# Designing a minibinder against a SnoaL-like domain

A phenylalanine on a β-strand is the landmark of this site, amid aromatic and aliphatic side chains with charged residues at the edges. The target is a SnoaL-like domain-containing protein from Xylariales.

Target sequence: MAAPQETSSSLAQKKLKTREFYQSYLDACNDQDWDRMQQFYALPHVLVDGEPRTPSQLIERAKSMVAGFADWRLEIWHFAVDGDLIYVHLKLGGTHTAAFHGVEPTGRRVDTTEFALYRLVDGKFVEIWPMLNMEAVMSQIQ

The binder has 65 residues and meets the target with two helices and their connecting loop.

Starting binder: MTEKQREALDFYLKVKKVLEERISELSPDSIDEIRNFAKRAVADKLKIDTLDDAEKTAEELKKQL

All structures and outcomes here are computed, not measured. Each mutant is compared with the parent sequence, meaning the best design so far. Edited residues are always the binder's.

## Mutant 1

Q: Leu26, in the loop, rests against target Asp82, while Ile34, in helix 2, touches target Asp82 and Tyr87. If we make Leu26Ser and Ile34Val, do we lose predicted affinity?

A: No, we gain it by a wide margin, and this becomes the parent sequence. Ser26 hydrogen-bonds to Asp82, and Val34 keeps only Tyr87. Binder Arg22 and Ser30 add hydrogen bonds to the target backbone at Asp82 and Val81. A hydroxyl plausibly suits the carboxylate better than leucine does, though neither edit is tested alone.

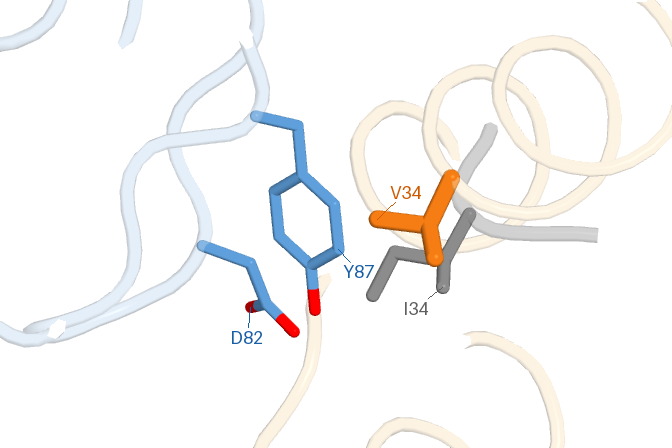
Ile34Val beside target Asp82 and Tyr87, with the old side chain gray, the new one orange and target residues blue. In every panel, a dashed line is a polar contact in that particular model; some don't hold up in repeat predictions, and the text doesn't count them.

## Mutant 2

Q: In helix 2, Ser30 hydrogen-bonds to the backbone of target Val81 and touches Asp82, while Val34 contacts target Tyr87. Is Ser30Asp with Val34Ile predicted to be affinity-enhancing, affinity-reducing or affinity-neutral?

A: Affinity-enhancing, and both edits are carried forward. Asp30 forms a salt bridge with target Lys15, which binder Glu33 gives up, and the restored Ile34 reaches Asp82 again. The new pairing or the fuller packing may outweigh having Asp30 near the like-charged Asp82.

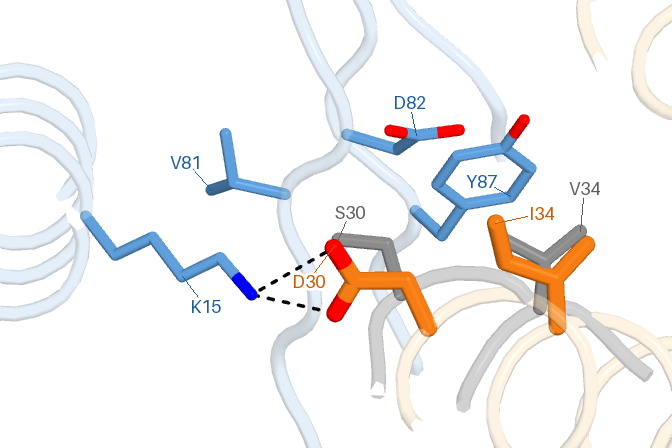
Ser30Asp and Val34Ile with target Lys15, Val81, Asp82 and Tyr87.

## Mutant 3

Q: Asp30 pairs with target Lys15, and Phe37, in helix 2, lies against target Tyr87, Val88, Phe115 and Leu117. Is Asp30Asn with Phe37Pro a gain or a loss for predicted binding?

A: Seemingly a large loss, with no reliable binding arrangement found. Asparagine removes a charge, while proline removes an aromatic ring and probably disrupts the helix.

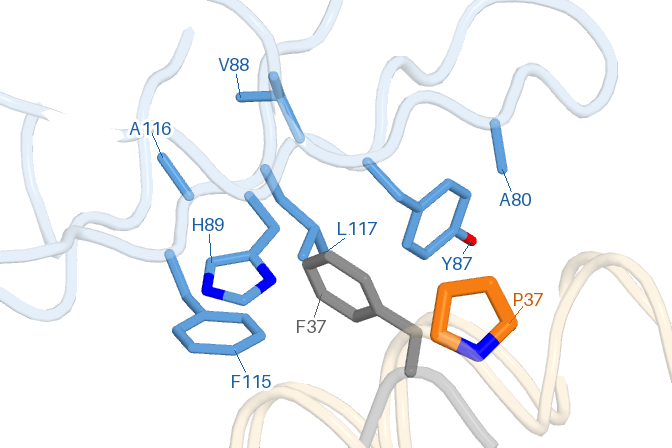
Phe37Pro laid onto the parent's pose, near target Tyr87, Val88, Phe115 and Leu117.

## Mutant 4

Q: Val18, in helix 1, contacts target Leu85 and Leu117, and Arg40, in helix 2, leans on target Phe115. Is Val18Ala with Arg40His neutral for modelled binding?

A: No, it's strongly detrimental. His40 still meets Phe115, but Ala18 only grazes target Asp82, Leu85 and Tyr87. Binder Arg22 also loses its salt bridge to Asp82. Alanine may be too small to fill the space between the leucines.

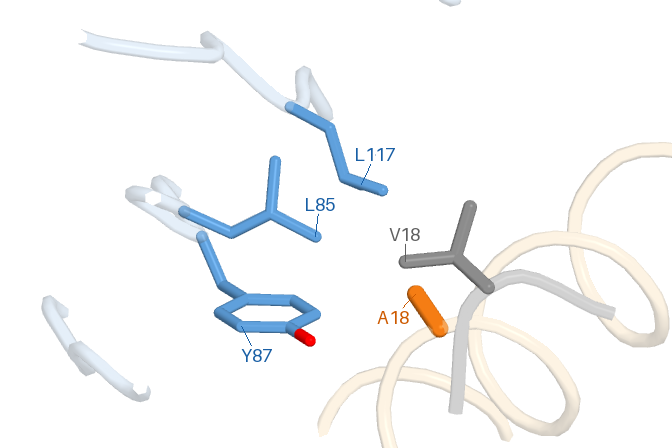
Val18Ala with target Leu85, Tyr87 and Leu117.

## Mutant 5

Q: Glu33, in helix 2, touches target Ala80, and Phe37 occupies the patch around target Tyr87 and Phe115. If we make Glu33Ser and Phe37Leu, do we lose predicted affinity?

A: Yes, it falls sharply, and the binder cannot be placed with confidence. Leucine is hydrophobic but may lack the broad, flat face this patch seems to favor. Shortening Glu33 could also contribute.

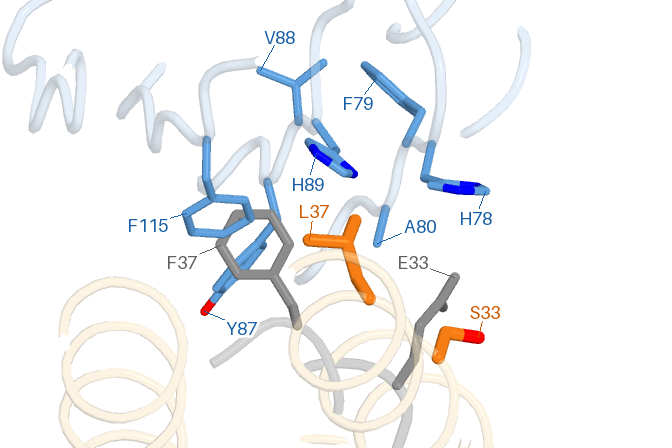
Phe37Leu and Glu33Ser with target residues including Ala80, Tyr87 and Phe115.

## Mutant 6

Q: Phe37 sits among hydrophobic target side chains, while Asp44, further along helix 2, hydrogen-bonds to target Thr113 and touches Phe115. How would you categorise the predicted effect of Phe37Arg with Asp44His?

A: Strongly affinity-reducing, and no dependable pose emerges. Arginine would put a charge into a largely nonpolar patch, and histidine may not reproduce the bond to Thr113.

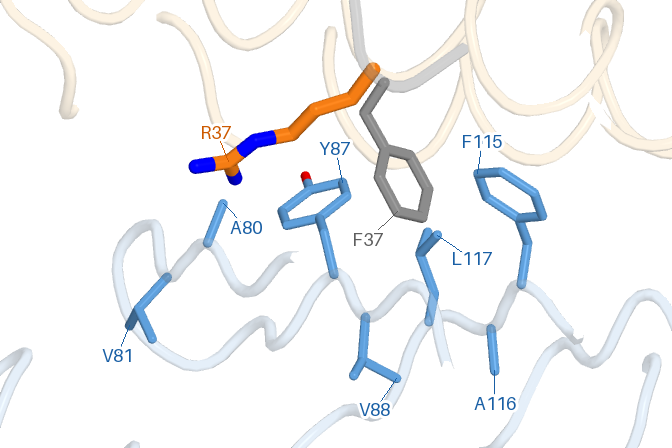
Phe37Arg laid onto the parent's pose, near target Tyr87, Val88, Phe115 and Leu117.

## Mutant 7

Q: Val18 touches target Leu85 and Leu117, and Asp30 pairs with target Lys15. In your view, is Val18Leu with Asp30Tyr a predicted gain or loss for binding?

A: Seemingly a loss. Leu18 keeps Leu85 but not Leu117. Tyr30 hydrogen-bonds to the backbone of target Leu11, leaving Lys15 to binder Glu33. Since both a smaller and a larger residue at position 18 lose Leu117, valine's shape may matter.

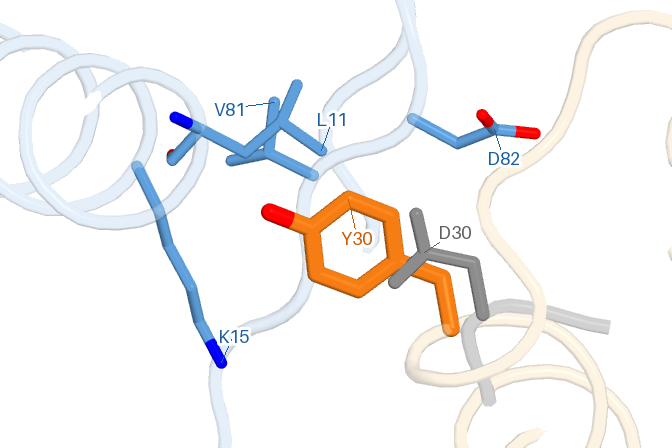
Asp30Tyr with target Leu11, Lys15, Val81 and Asp82.

## Mutant 8

Q: Ala8, in helix 1, just brushes target Met131, and Ile34 contacts target Asp82 and Tyr87. Is Ala8Leu with Ile34Val neutral as far as predicted binding goes?

A: No, it's highly detrimental. Leu8 settles against Met131 and Val34 keeps only Tyr87, while binder Lys4, Phe11 and Lys45 lose contacts with target Glu135, Ala116 and Leu132, respectively. Val34 also appears in the much improved mutant 1, so crowding by Leu8 is the likelier cause.

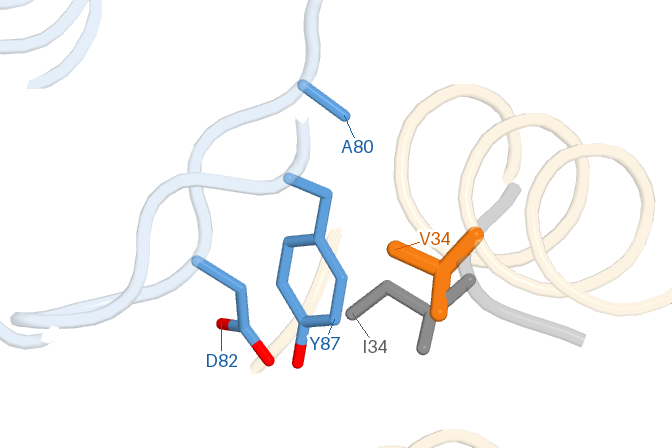
Ile34Val with target Ala80, Asp82 and Tyr87.

## Mutant 9

Q: Phe11, in helix 1, contacts target Phe115, Ala116, Pro130 and Met131, while Phe37 meets target Tyr87, Val88, Phe115 and Leu117. If we make Phe11Met and Phe37Leu, does computed affinity drop?

A: Yes, steeply. The binder shifts, with Met11 retaining only Phe115 and Met131, and Leu37 trading Val88 and Leu117 for target His78 and Phe79. The two rings probably help to hold the helices in position.

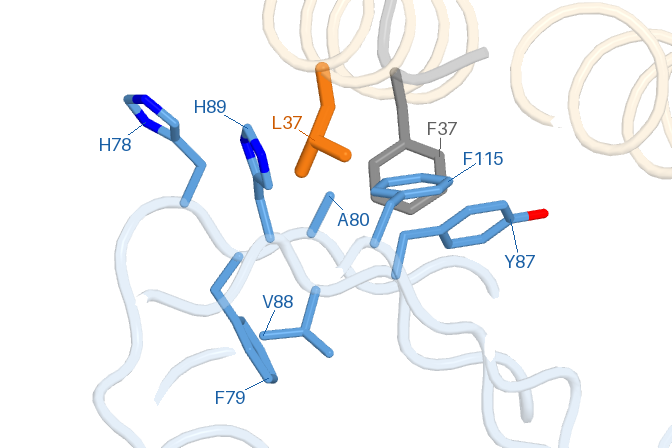
Phe37Leu with target residues including His78, Phe79, Tyr87 and Phe115.

## Mutant 10

Q: Ala8 lies at the fringe of target Met131. Lys45, in helix 2, touches that methionine, hydrogen-bonds to the backbone of target Leu132 and forms a salt bridge with Glu135. Which predicted category fits Ala8Gly with Lys45Val?

A: Affinity-reducing, by a lot. Gly8 has no stable partner, and Val45 keeps only Met131. Valine cannot replace lysine's polar interactions, and glycine may loosen helix 1.

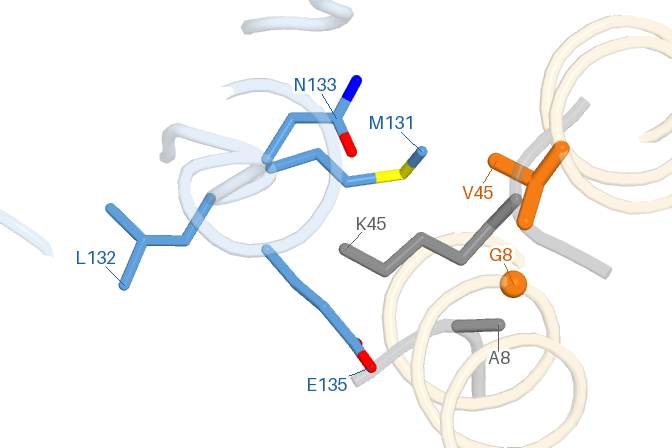
Lys45Val and Ala8Gly with target Met131, Leu132, Asn133 and Glu135.

## Mutant 11

Q: Asp30 pairs with target Lys15 near Asp82, and Arg40 rests on target Phe115. Would you expect Asp30Glu with Arg40Ala to be a gain or a loss for binding?

A: Seemingly neither; the prediction is a wash, and the parent sequence stays. Glu30 remains near Asp82 but loses Lys15, which binder Glu33 picks up. Ala40 still touches Phe115. This suggests that the long arginine is dispensable and that another acid can serve Lys15.

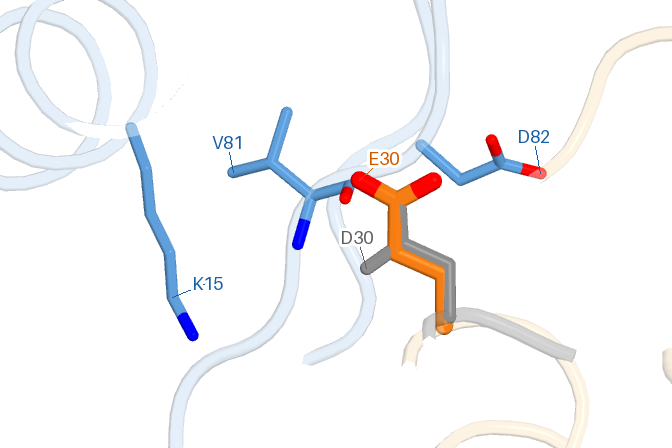
Asp30Glu with target Lys15, Val81 and Asp82.

## Mutant 12

Q: Ser26 hydrogen-bonds to target Asp82, and Ala41, in helix 2, sits against target Phe115. Is Ser26Met with Ala41Asp a neutral change for predicted binding?

A: No, it's severely detrimental. The binder moves, bringing Met26 onto target Tyr87 and Asp41 into hydrogen bonds with target His89 and Thr113. These apparently fail to make up for the lost serine bond and the small nonpolar contact with Phe115.

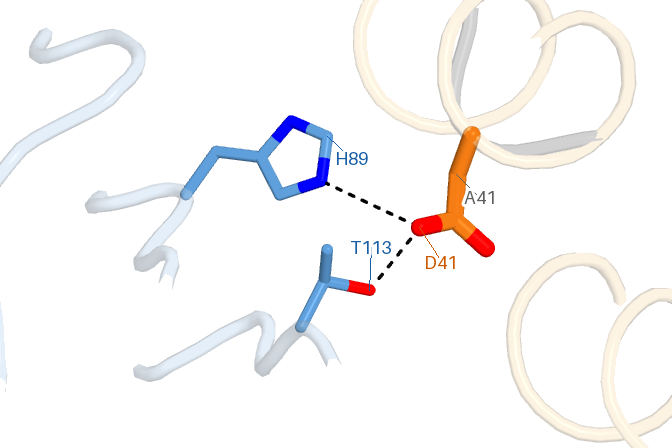
Ala41Asp with target His89 and Thr113, the old binder laid onto the new pose.

## Mutant 13

Q: Phe11 spans target Phe115, Ala116, Pro130 and Met131, and Ser26 bonds to target Asp82. If we make Phe11Leu and Ser26Leu, do we lose modelled affinity?

A: Yes, a great deal. Leu11 reaches only Phe115 and Met131, and Leu26 touches Asp82 without a hydrogen bond. Both changes could contribute, and the result fits the reading of mutant 1 that Asp82 prefers a polar partner.

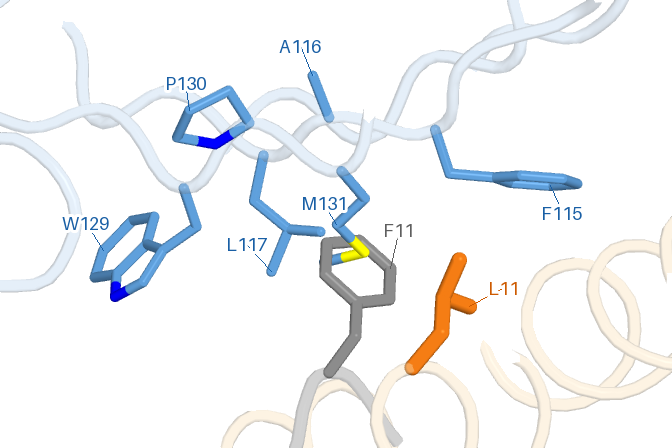
Phe11Leu with target residues including Phe115, Ala116, Pro130 and Met131.

## Mutant 14

Q: Phe37 covers target Tyr87, Val88, Phe115 and Leu117, while Lys45 engages target Met131, Leu132 and Glu135. Is Phe37Leu with Lys45Ile expected to enhance affinity, reduce it or leave it alone?

A: It is predicted to reduce it greatly. In an altered pose, Leu37 meets target His78 and Tyr87, and Ile45 lands on Phe115. Losing both the ring and the charged amine probably lets helix 2 slip.

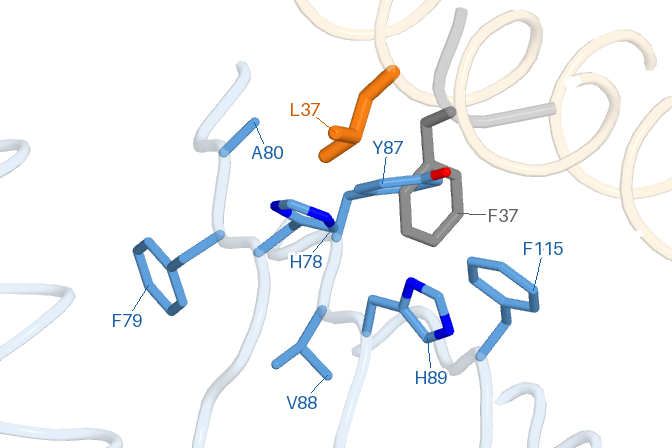
Phe37Leu with target residues including His78, Tyr87, Val88 and Phe115.

## Mutant 15

Q: Glu7, in helix 1, lies near the like-charged target Glu135, and Asp44 bonds to target Thr113 and touches Phe115. Is Glu7Leu with Asp44Met a gain or a loss for computed binding?

A: Seemingly a heavy loss. Leu7 makes only glancing contact with target Met131. Met44 lies against Thr113, Phe115 and target Asn133 without the hydrogen bond, and binder Phe11 and Phe37 lose target Ala116 and Leu117, respectively. Any relief of repulsion appears to be outweighed.

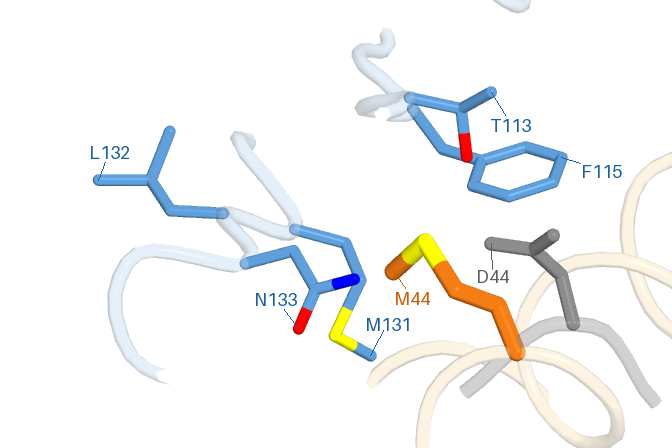
Asp44Met with target residues including Thr113, Phe115 and Asn133.

## Mutant 16

Q: Phe11 fills the space by target Phe115 and Pro130. Arg22, in helix 1, forms salt bridges with target Asp82 and Asp84 and touches Leu85. Is Phe11Ile with Arg22Asn predicted to be neutral for binding?

A: No, it's very detrimental. The binder repositions, with Ile11 holding only Phe115 and target Met131, and Asn22 only Leu85. Isoleucine seems to lack the ring's reach, and asparagine offers the aspartates no positive charge.

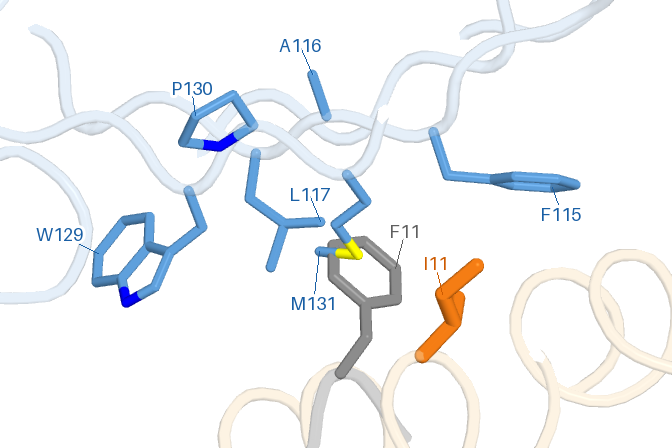
Phe11Ile with target residues including Phe115, Ala116, Pro130 and Met131.

## Mutant 17

Q: Val15, in helix 1, contacts target Tyr87, and Arg22 pairs with target Asp82 and Asp84. If we make Val15Ile and Arg22Leu, do we lose predicted affinity?

A: Yes, it falls a long way, and no trustworthy placement is found. Leucine cannot form the salt bridges, which is a plausible cause, although the bulkier Ile15 cannot be excluded.

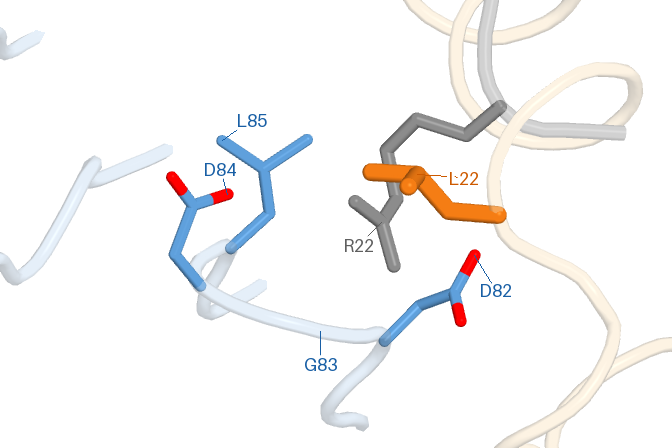
Arg22Leu with target Asp82, Gly83, Asp84 and Leu85.

## The resulting design

The best design is mutant 2, which differs from the start by Leu26Ser and Ser30Asp. It is predicted to bind far better than the start, with a confidently modelled interface.

Final binder: MTEKQREALDFYLKVKKVLEERISESSPDDIDEIRNFAKRAVADKLKIDTLDDAEKTAEELKKQL

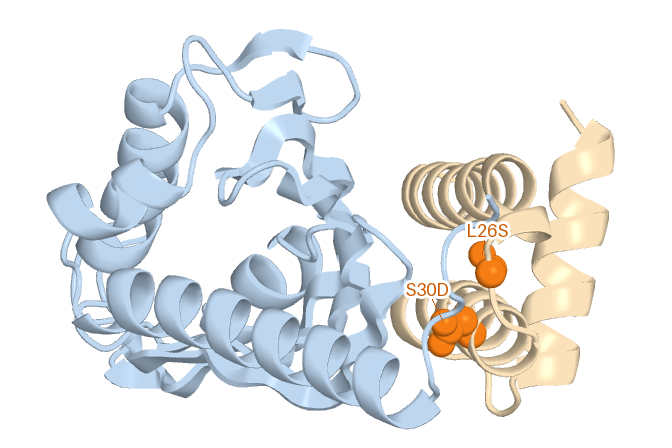
The final complex, with the target pale blue, the binder pale orange and side chains that differ from the start as orange spheres.

## What this target wants

Because the edits come in pairs, preferences at single positions are inferences. The predictions favor a hydrophobic center built on binder Phe11 and Phe37, which share target Phe115 and extend toward Pro130 and Tyr87, respectively. Every mutant replacing either ring fares much worse, even with another hydrophobic residue. Around them, the models favor binder Val18 against target Leu85 and Leu117, and alanine at binder positions 8 and 41.

At the edges, the predictions favor matched polar partners. Binder Arg22 meets target Asp82 and Asp84, Ser26 bonds to Asp82, and an acid at binder position 30 or 33 pairs with target Lys15. Binder Asp44 bonds to target Thr113, and Lys45 serves target Glu135 and the Leu132 backbone. Binder position 40 appears to tolerate alanine, and position 34 works with isoleucine or valine in at least one setting each.

The predictions argue against removing the aromatic rings, putting charge or proline in the hydrophobic center, resizing its small residues, and replacing the polar partners at the edges with nonpolar side chains.